# Side-chain swaps in a minibinder against a Paenibacillus methyltransferase

The target is a putative methyltransferase type 12 from Paenibacillus, possibly just one domain of it.

Target sequence: MGNTDKFEMIANKYDTSERIQIAKVSSNTNIFMAQVLLHIHDVELVLSRLYEVLNESGHLLIVDFNKNEKIVSDMVHNGFDQAELTDMMTKIGYRDIQSKTFYTGSKIFMGYDASLFILDSRK

Starting binder: SLSEEEIVRLYAKRALRSLKKHRKLLKEIAEKNGIPFDKPVELVKRLAEAESEEEIDKILNEMSKIPIGN

Co-folded model of the target and the binder:
């Protein structure tokens, strides 16, 4: 338990609870998938596999691109709808799912302006 | 308060920590789905050390161009 958790636990900011959870990503079997799902065809299968291998109360954290309808390509995923992803993960069995857009950048997604979300979930 | 830039670096560092703990699992997922393993890892390492929003945006764009595996 680091001092970062204590400072970020403060309810000074709108994002405090999410950041506290990120800072507390426990040492157990927490898995963080940064920009991996974007490259996977069968996302539901991979998420189901990860669910099976997570320890009880383990966390899966996902960072990826929000869906950008301007991206039309057979070779590249156009991102994720957070509500749709949450629904998929809920049906698999993930609990306490929270997600938020946290970064907007210029020309970051196939040269288009786009944004990233973070999703935190628990087994 | 943490800027968006600082949040990105934090997430990249957490992803690298997860990679260290679960390397075999994450590599198997990449292989089964036809995704290169080394290039995304290299990009996340660069993201964790990026010093400007311009650098972050460039790295994210490079990452977005990695094709869907199969």
């Amino acid at each position: 338990m680091g001092n970062t958790d204590k400072f970020e636990m403060i309810a000074n900011k709108y994002d405090t609870s999410e950041r506290i959870q990120i800072a507390k990503v426990s040492s157990n079997t927490n898995i963080f998938m940064a920009q991996v799902l974007l490259h996977i065809h069968d996302v539901e299968l991979v998420l189901s596999r990860l669910y099976e291998v997570l320890n009880e109360s383990g966390h899966l954290l996902i960072v990826d691109f929000n869906k950008n309808e301007k991206i039309v390509s057979d070779m590249v995923h156009n991102g994720f709808d957070q509500a749709e992803l949450t629904d998929m993960m809920t049906k698999i069995g993930y609990r306490d799912i929270q997600s938020k857009t946290f970064y907007t950048g210029s020309k970051i997604f196939m040269g288009y302006d786009a944004s990233l979300f973070i999703l935190d979930s628990r087994k | 308060s943490l800027s968006e830039e600082e949040i990105v670096r934090l997430y990249a560092k957490r992803a690298l920590r997860s990679l260290k703990k679960h390397r075999k699992l994450l590599k198997e997922i990449a292989e089964k789905n036809g995704i290169p393993f080394d290039k995304p890892v290299e990009l996340v390492k660069r993201l964790a050390e990026a010093e400007s929003e311009e650098e972050i945006d460039k790295i994210l764009n490079e990452m977005s161009k990695i094709p869907i595996g199969n």

Every structure and binding effect here is computed; nothing is measured.

## R to Q at position 14, L to I at position 60

If these swaps were made in the starting binder, would binding suffer?

Prediction: Yes, severely, with no reliable binding pose.

The binder's R14, in helix 1, rests against target F32, and its L60, in helix 3, nestles among target Y103, I108 and L116. Glutamine's shorter reach or isoleucine's branching near the backbone may spoil the fit. The starting design remains the current lead.

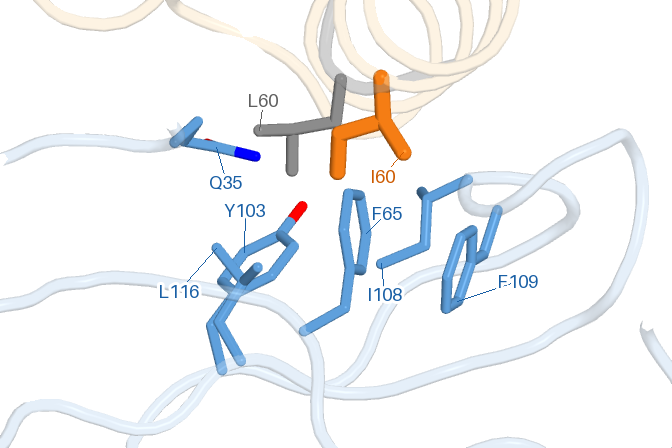
L to I at position 60, overlaid on the earlier pose, with the old side chain gray, the new one orange and target residues including Y103, I108 and L116 blue. These views use one predicted model apiece and draw its polar contacts as dashes; a bond that most other predictions lack is treated as absent in the text.

## E to I at position 4, P to A at position 67

Does this pair strengthen, weaken or preserve binding?

Prediction: Weakens it greatly, leaving the pose uncertain.

Binder E4 lies against target F102 and Y103, while loop residue P67 only grazes target H39 and M75. These contacts do not explain so large a loss.

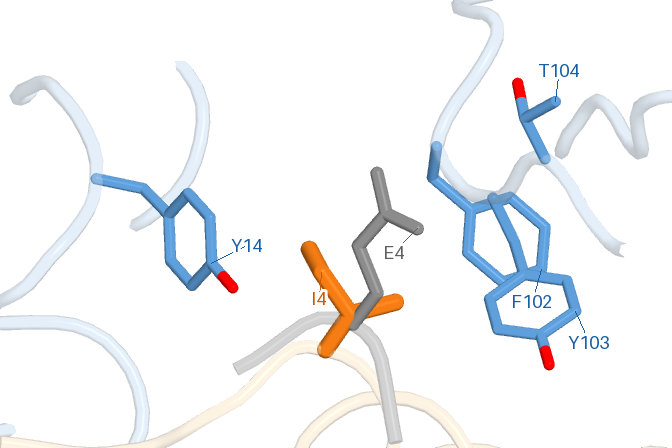
E to I at position 4, near target F102 and Y103.

## I to M at position 7, H to F at position 22

Does this variant bind less or more avidly than the current lead?

Prediction: Far less avidly, with no dependable pose.

In helix 1, binder I7 touches target F102, and binder H22 meets target I31 and hydrogen-bonds to the backbone of N30. Phenylalanine cannot make that bond, a plausible contributor.

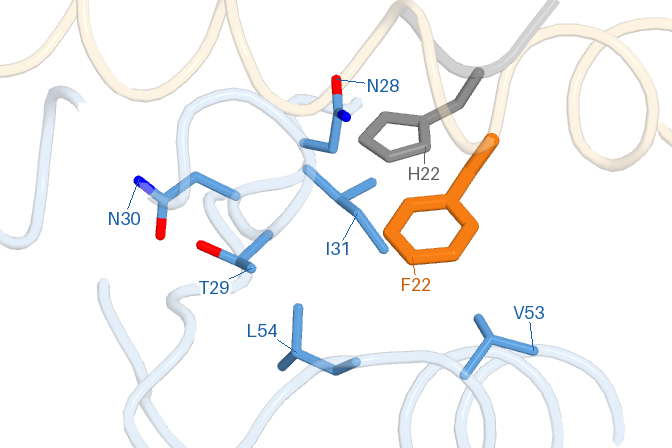
H to F at position 22, near target N30 and I31.

## S to R at position 1, K to L at position 21

Better binder, worse binder, or equivalent?

Prediction: Much worse, and the model cannot place it confidently.

Binder S1 has no lasting target contact, and K21 only brushes target S27. The contacts leave this result unexplained.

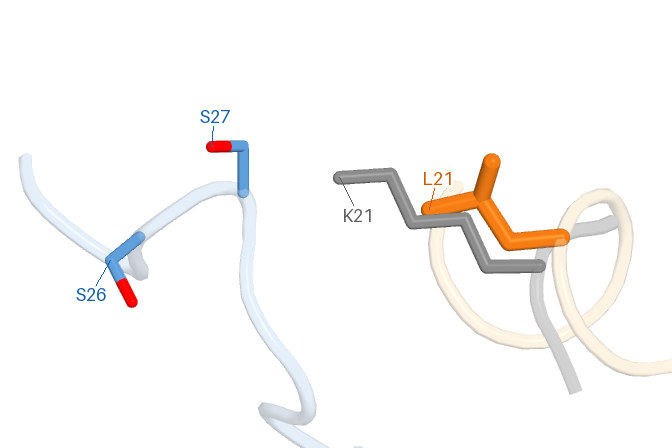
K to L at position 21, overlaid on the earlier pose, near target S26 and S27.

## Y to K at position 11, R to F at position 14

Suppose we introduce both swaps: what happens to binding?

Prediction: Binding drops sharply, and no convincing pose emerges.

Binder Y11 covers target F32, V63, F102 and I118, and binder R14 also meets F32. Charged lysine probably suits this hydrophobic patch poorly, though either swap could be responsible.

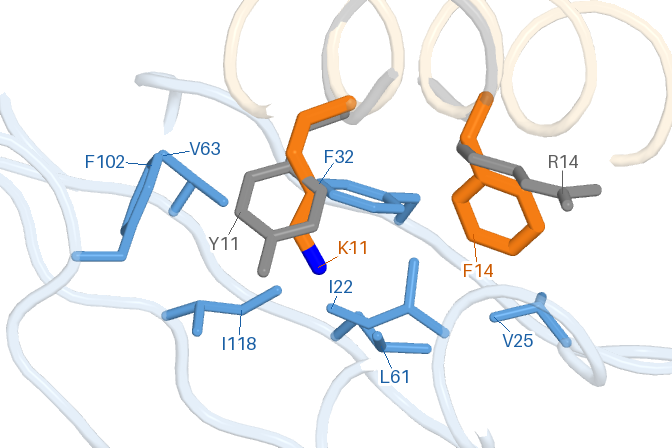
Y to K at position 11 and R to F at position 14, overlaid on the earlier pose, near target F32, V63 and F102.

## L to H at position 2, I to M at position 66

Are these swaps a help, a hindrance, or neither?

Prediction: Neither, really.

Binder L2 skims target E8, and histidine finds no steady partner. In the binder's tail, M66 keeps isoleucine's contact and backbone hydrogen bond with target H39, which may explain the tolerance. Binder I68 loses target H77. The current lead stands.

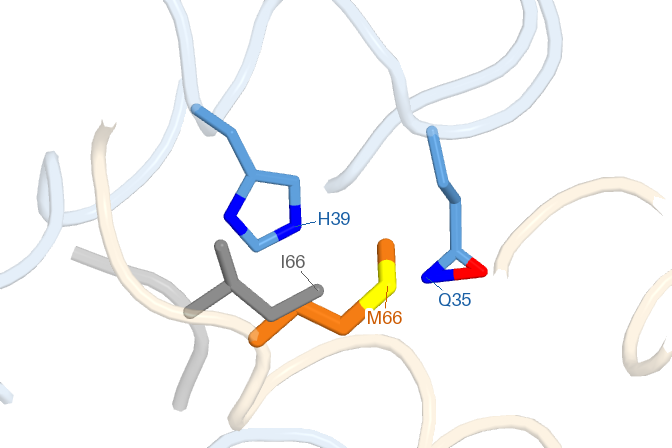
I to M at position 66, near target Q35 and H39.

## N to K at position 61, I to R at position 68

Would binding suffer with this pair?

Prediction: Yes, badly, with no trustworthy pose.

Binder N61, in helix 3, hydrogen-bonds to the target backbone at I108, M110 and G111. Binder I68 touches target H39, H41, M75, V76 and H77. Lysine may be unable to reproduce the bonds of asparagine's compact amide.

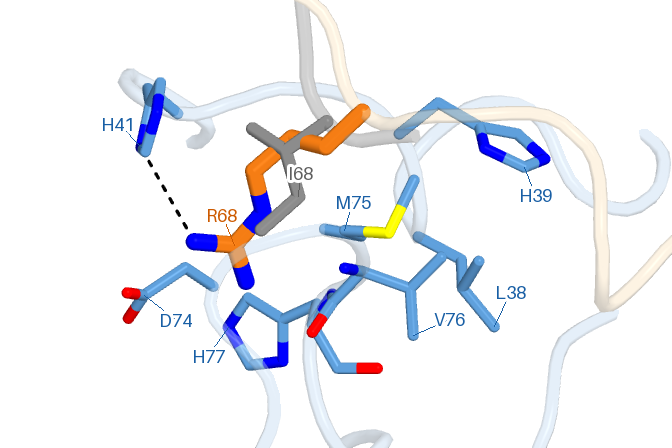
I to R at position 68, near target H39, H41 and M75.

## P to V at position 67, I to L at position 68

Do these swaps strengthen, weaken or preserve binding?

Prediction: They weaken it greatly, and the pose becomes doubtful.

Both binder tail residues start near target H39 and M75, and both stay nonpolar. As with alanine at 67, losing proline's rigidity might matter, but neither variant isolates that swap.

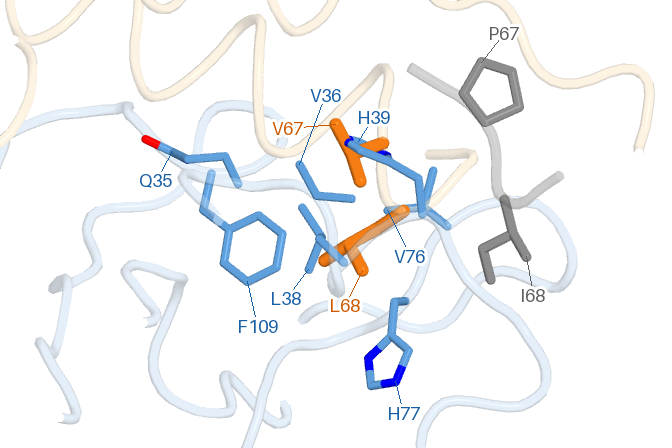
P to V at position 67 and I to L at position 68, overlaid on the earlier pose, near target H39, V76 and H77.

## P to Y at position 40, I to P at position 68

Does this variant bind less or more avidly than the current lead?

Prediction: More avidly.

In helix 2, binder P40 has no steady target contact, whereas Y40 lies against target A34 and V36 and hydrogen-bonds to the A34 backbone. Binder Y11 also gains target Q35. The tail loosens: P68 touches only target M75, and binder I66 and G69 lose contacts with target H39. The new contacts may outweigh these losses. This variant becomes the current lead.

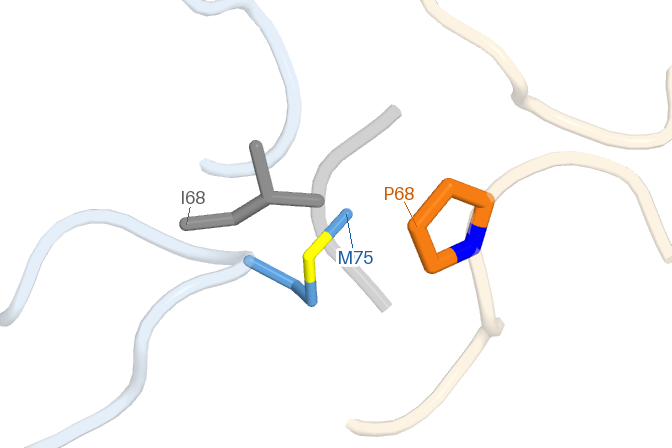
I to P at position 68, with the old binder overlaid on the new pose, near target M75.

## M to T at position 63, P to W at position 68

Better binder, worse binder, or equivalent?

Prediction: Worse binder.

In helix 3, binder T63 keeps methionine's contacts with target Q35 and H39. Binder W68 adds target H39, H41 and a hydrogen bond to the M75 backbone, but binder Y11 loses target Q35. A richer tail interface apparently guarantees no gain.

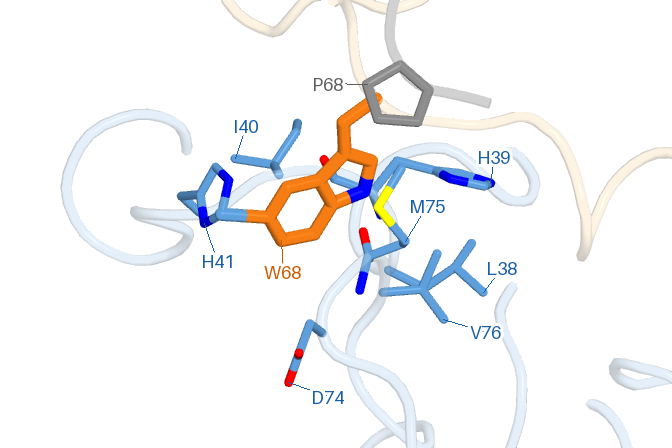
P to W at position 68, near target H39, H41 and M75.

## Y to S at position 11, N to M at position 61

What happens to binding if we introduce both?

Prediction: Binding decreases.

Binder S11 retains only target F32, losing A34, Q35, V63 and F102. Binder M61 keeps its backbone bond to target I108 but loses those to M110 and G111. The pose shifts, and new contacts, including binder E4 and V8 with target F102, seemingly fail to compensate for the missing ring and amide.

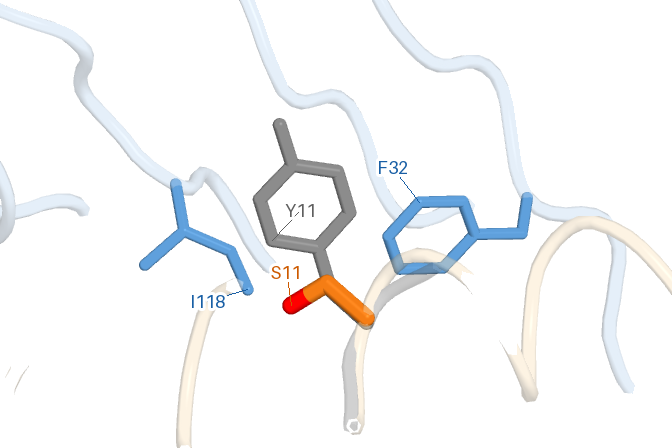
Y to S at position 11, with the old binder overlaid on the new pose, near target F32 and I118.

## I to F at position 7, D to E at position 57

A help, a hindrance, or neither for binding?

Prediction: A help.

Binder F7 keeps target F102 and adds I118. In helix 3, binder E57 preserves aspartate's hydrogen bonds to target Y103 and the S106 backbone, and now nestles against both residues too. Extra reach may improve the fit at either site, although binder I56 loses target Y103 and binder P68 loses target M75. This variant becomes the current lead, carrying Y40 and P68 forward.

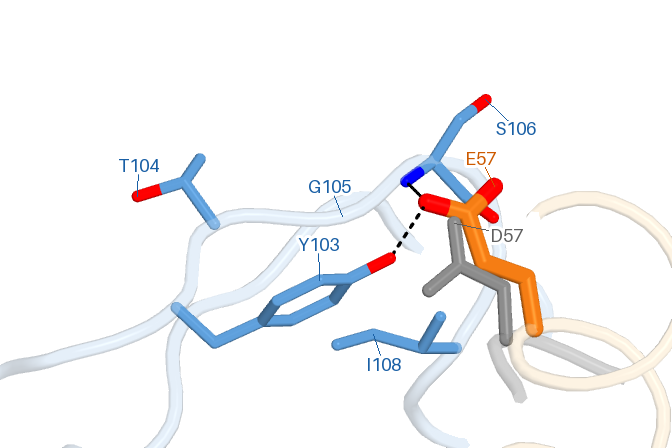
D to E at position 57, near target Y103, G105 and S106.

## L to A at position 47, S to E at position 64

If these swaps were made, would binding suffer?

Prediction: Yes, heavily, with no credible pose.

Binder L47 only grazes target Q35. Binder S64, in helix 3, tucks against target F65 and F109 and hydrogen-bonds to the M110 backbone. Glutamate may be too large and charged for that spot, while alanine could weaken the binder's own packing.

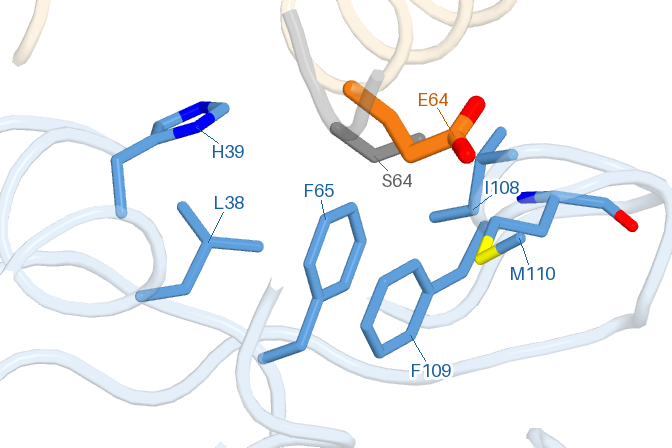
S to E at position 64, near target F65, F109 and M110.

## S to A at position 1, L to K at position 60

Does this pair strengthen, weaken or preserve binding?

Prediction: Weakens it greatly, with the pose unresolved.

Binder S1 lacks a steady partner, so suspicion falls on position 60, where lysine would bring charge among target Y103, I108 and L116. Together with the isoleucine variant, this suggests that both shape and hydrophobicity matter.

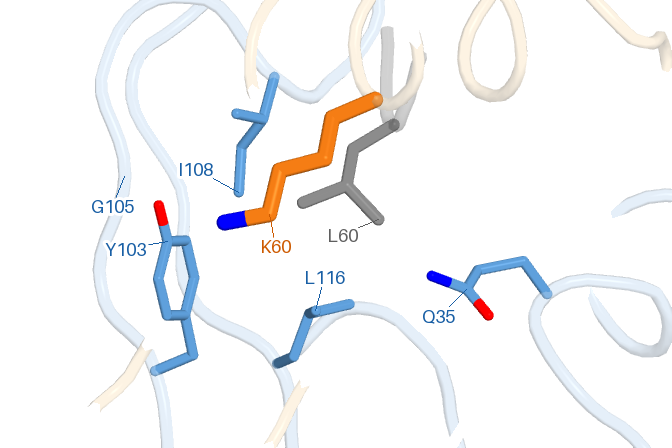
L to K at position 60, overlaid on the earlier pose, near target Y103, I108 and L116.

## S to W at position 18, E to S at position 57

Does this variant bind less or more avidly than the current lead?

Prediction: Far less avidly.

In helix 1, binder W18 trades serine's hydrogen bond to the target F32 backbone for one to N30, and takes over target I31 from binder H22. Binder S57 loses glutamate's bonds to target Y103 and S106, and binder Y11 loses target Q35. Crowding at 18 and insufficient reach at 57 are both plausible causes.

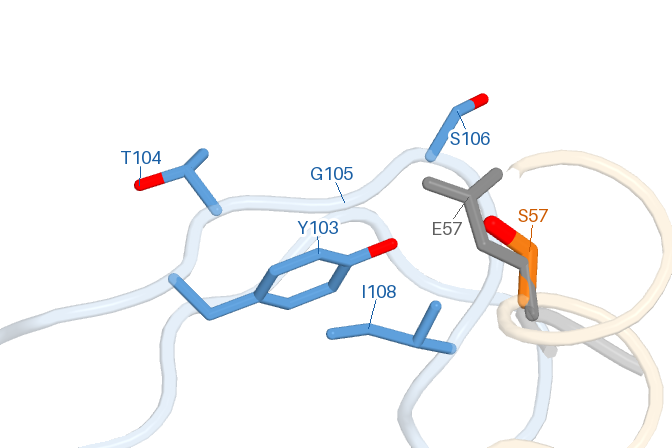
E to S at position 57, near target Y103 and S106.

## F to E at position 7, L to E at position 10

Better binder, worse binder, or equivalent?

Prediction: Worse binder.

Binder E7 keeps target F102 but loses I118. Binder E10 gives up leucine's contacts with target K6, F7 and I10, and binder Y11 loses target Q35. Carboxylates probably suit these largely nonpolar surfaces poorly.

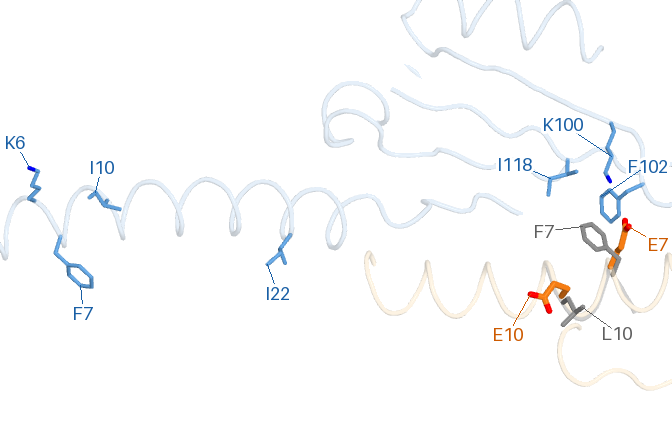
F to E at position 7 and L to E at position 10, near target F7, I10, F102 and I118.

## L to E at position 25, K to P at position 65

Suppose we introduce these two: what happens to binding?

Prediction: Binding falls steeply, with no reliable pose.

Binder L25, in helix 1, meets target L50, and binder K65, ending helix 3, leans on target M110. Glutamate would put charge against a leucine, and proline could distort the helix end.

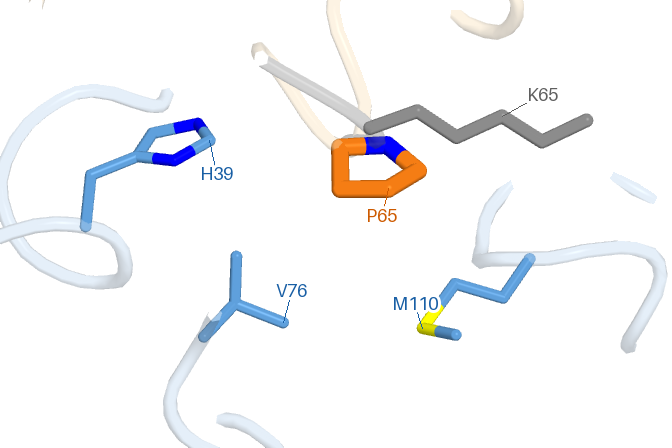
K to P at position 65, near target H39, V76 and M110.

## The best design

The best design carries F7, Y40, E57 and P68. It is predicted to bind far better than the start, with a confidently modelled interface.

Final binder: SLSEEEFVRLYAKRALRSLKKHRKLLKEIAEKNGIPFDKYVELVKRLAEAESEEEIEKILNEMSKIPPGN

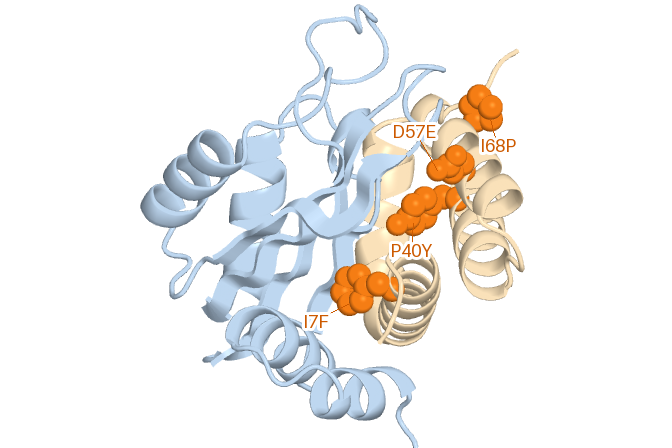
The final complex, with the target pale blue, the binder pale orange and side chains that differ from the start as orange spheres.

## What this target wants

Because swaps come in pairs, these preferences are inferences. The predictions favor aromatic rings at binder positions 7 and 11 against the target's hydrophobic strands around F32, F102 and I118, and tyrosine at 40 against A34 and V36. They favor leucine at 10, 25 and 60 for the neighboring nonpolar patches.

Polar side chains appear to anchor the binder to the target backbone: binder S18 and H22 reach target F32 and N30, while binder E57, N61 and S64 hold the target loop from S106 to G111. In the tail, the predictions favor prolines at 67 and 68 and appear to tolerate methionine at 66.

They disfavor new charges at 7, 10, 11, 25, 60 and 64, bulk at 18, short side chains at 11 and 57, replacing R14 or N61, and proline at 65.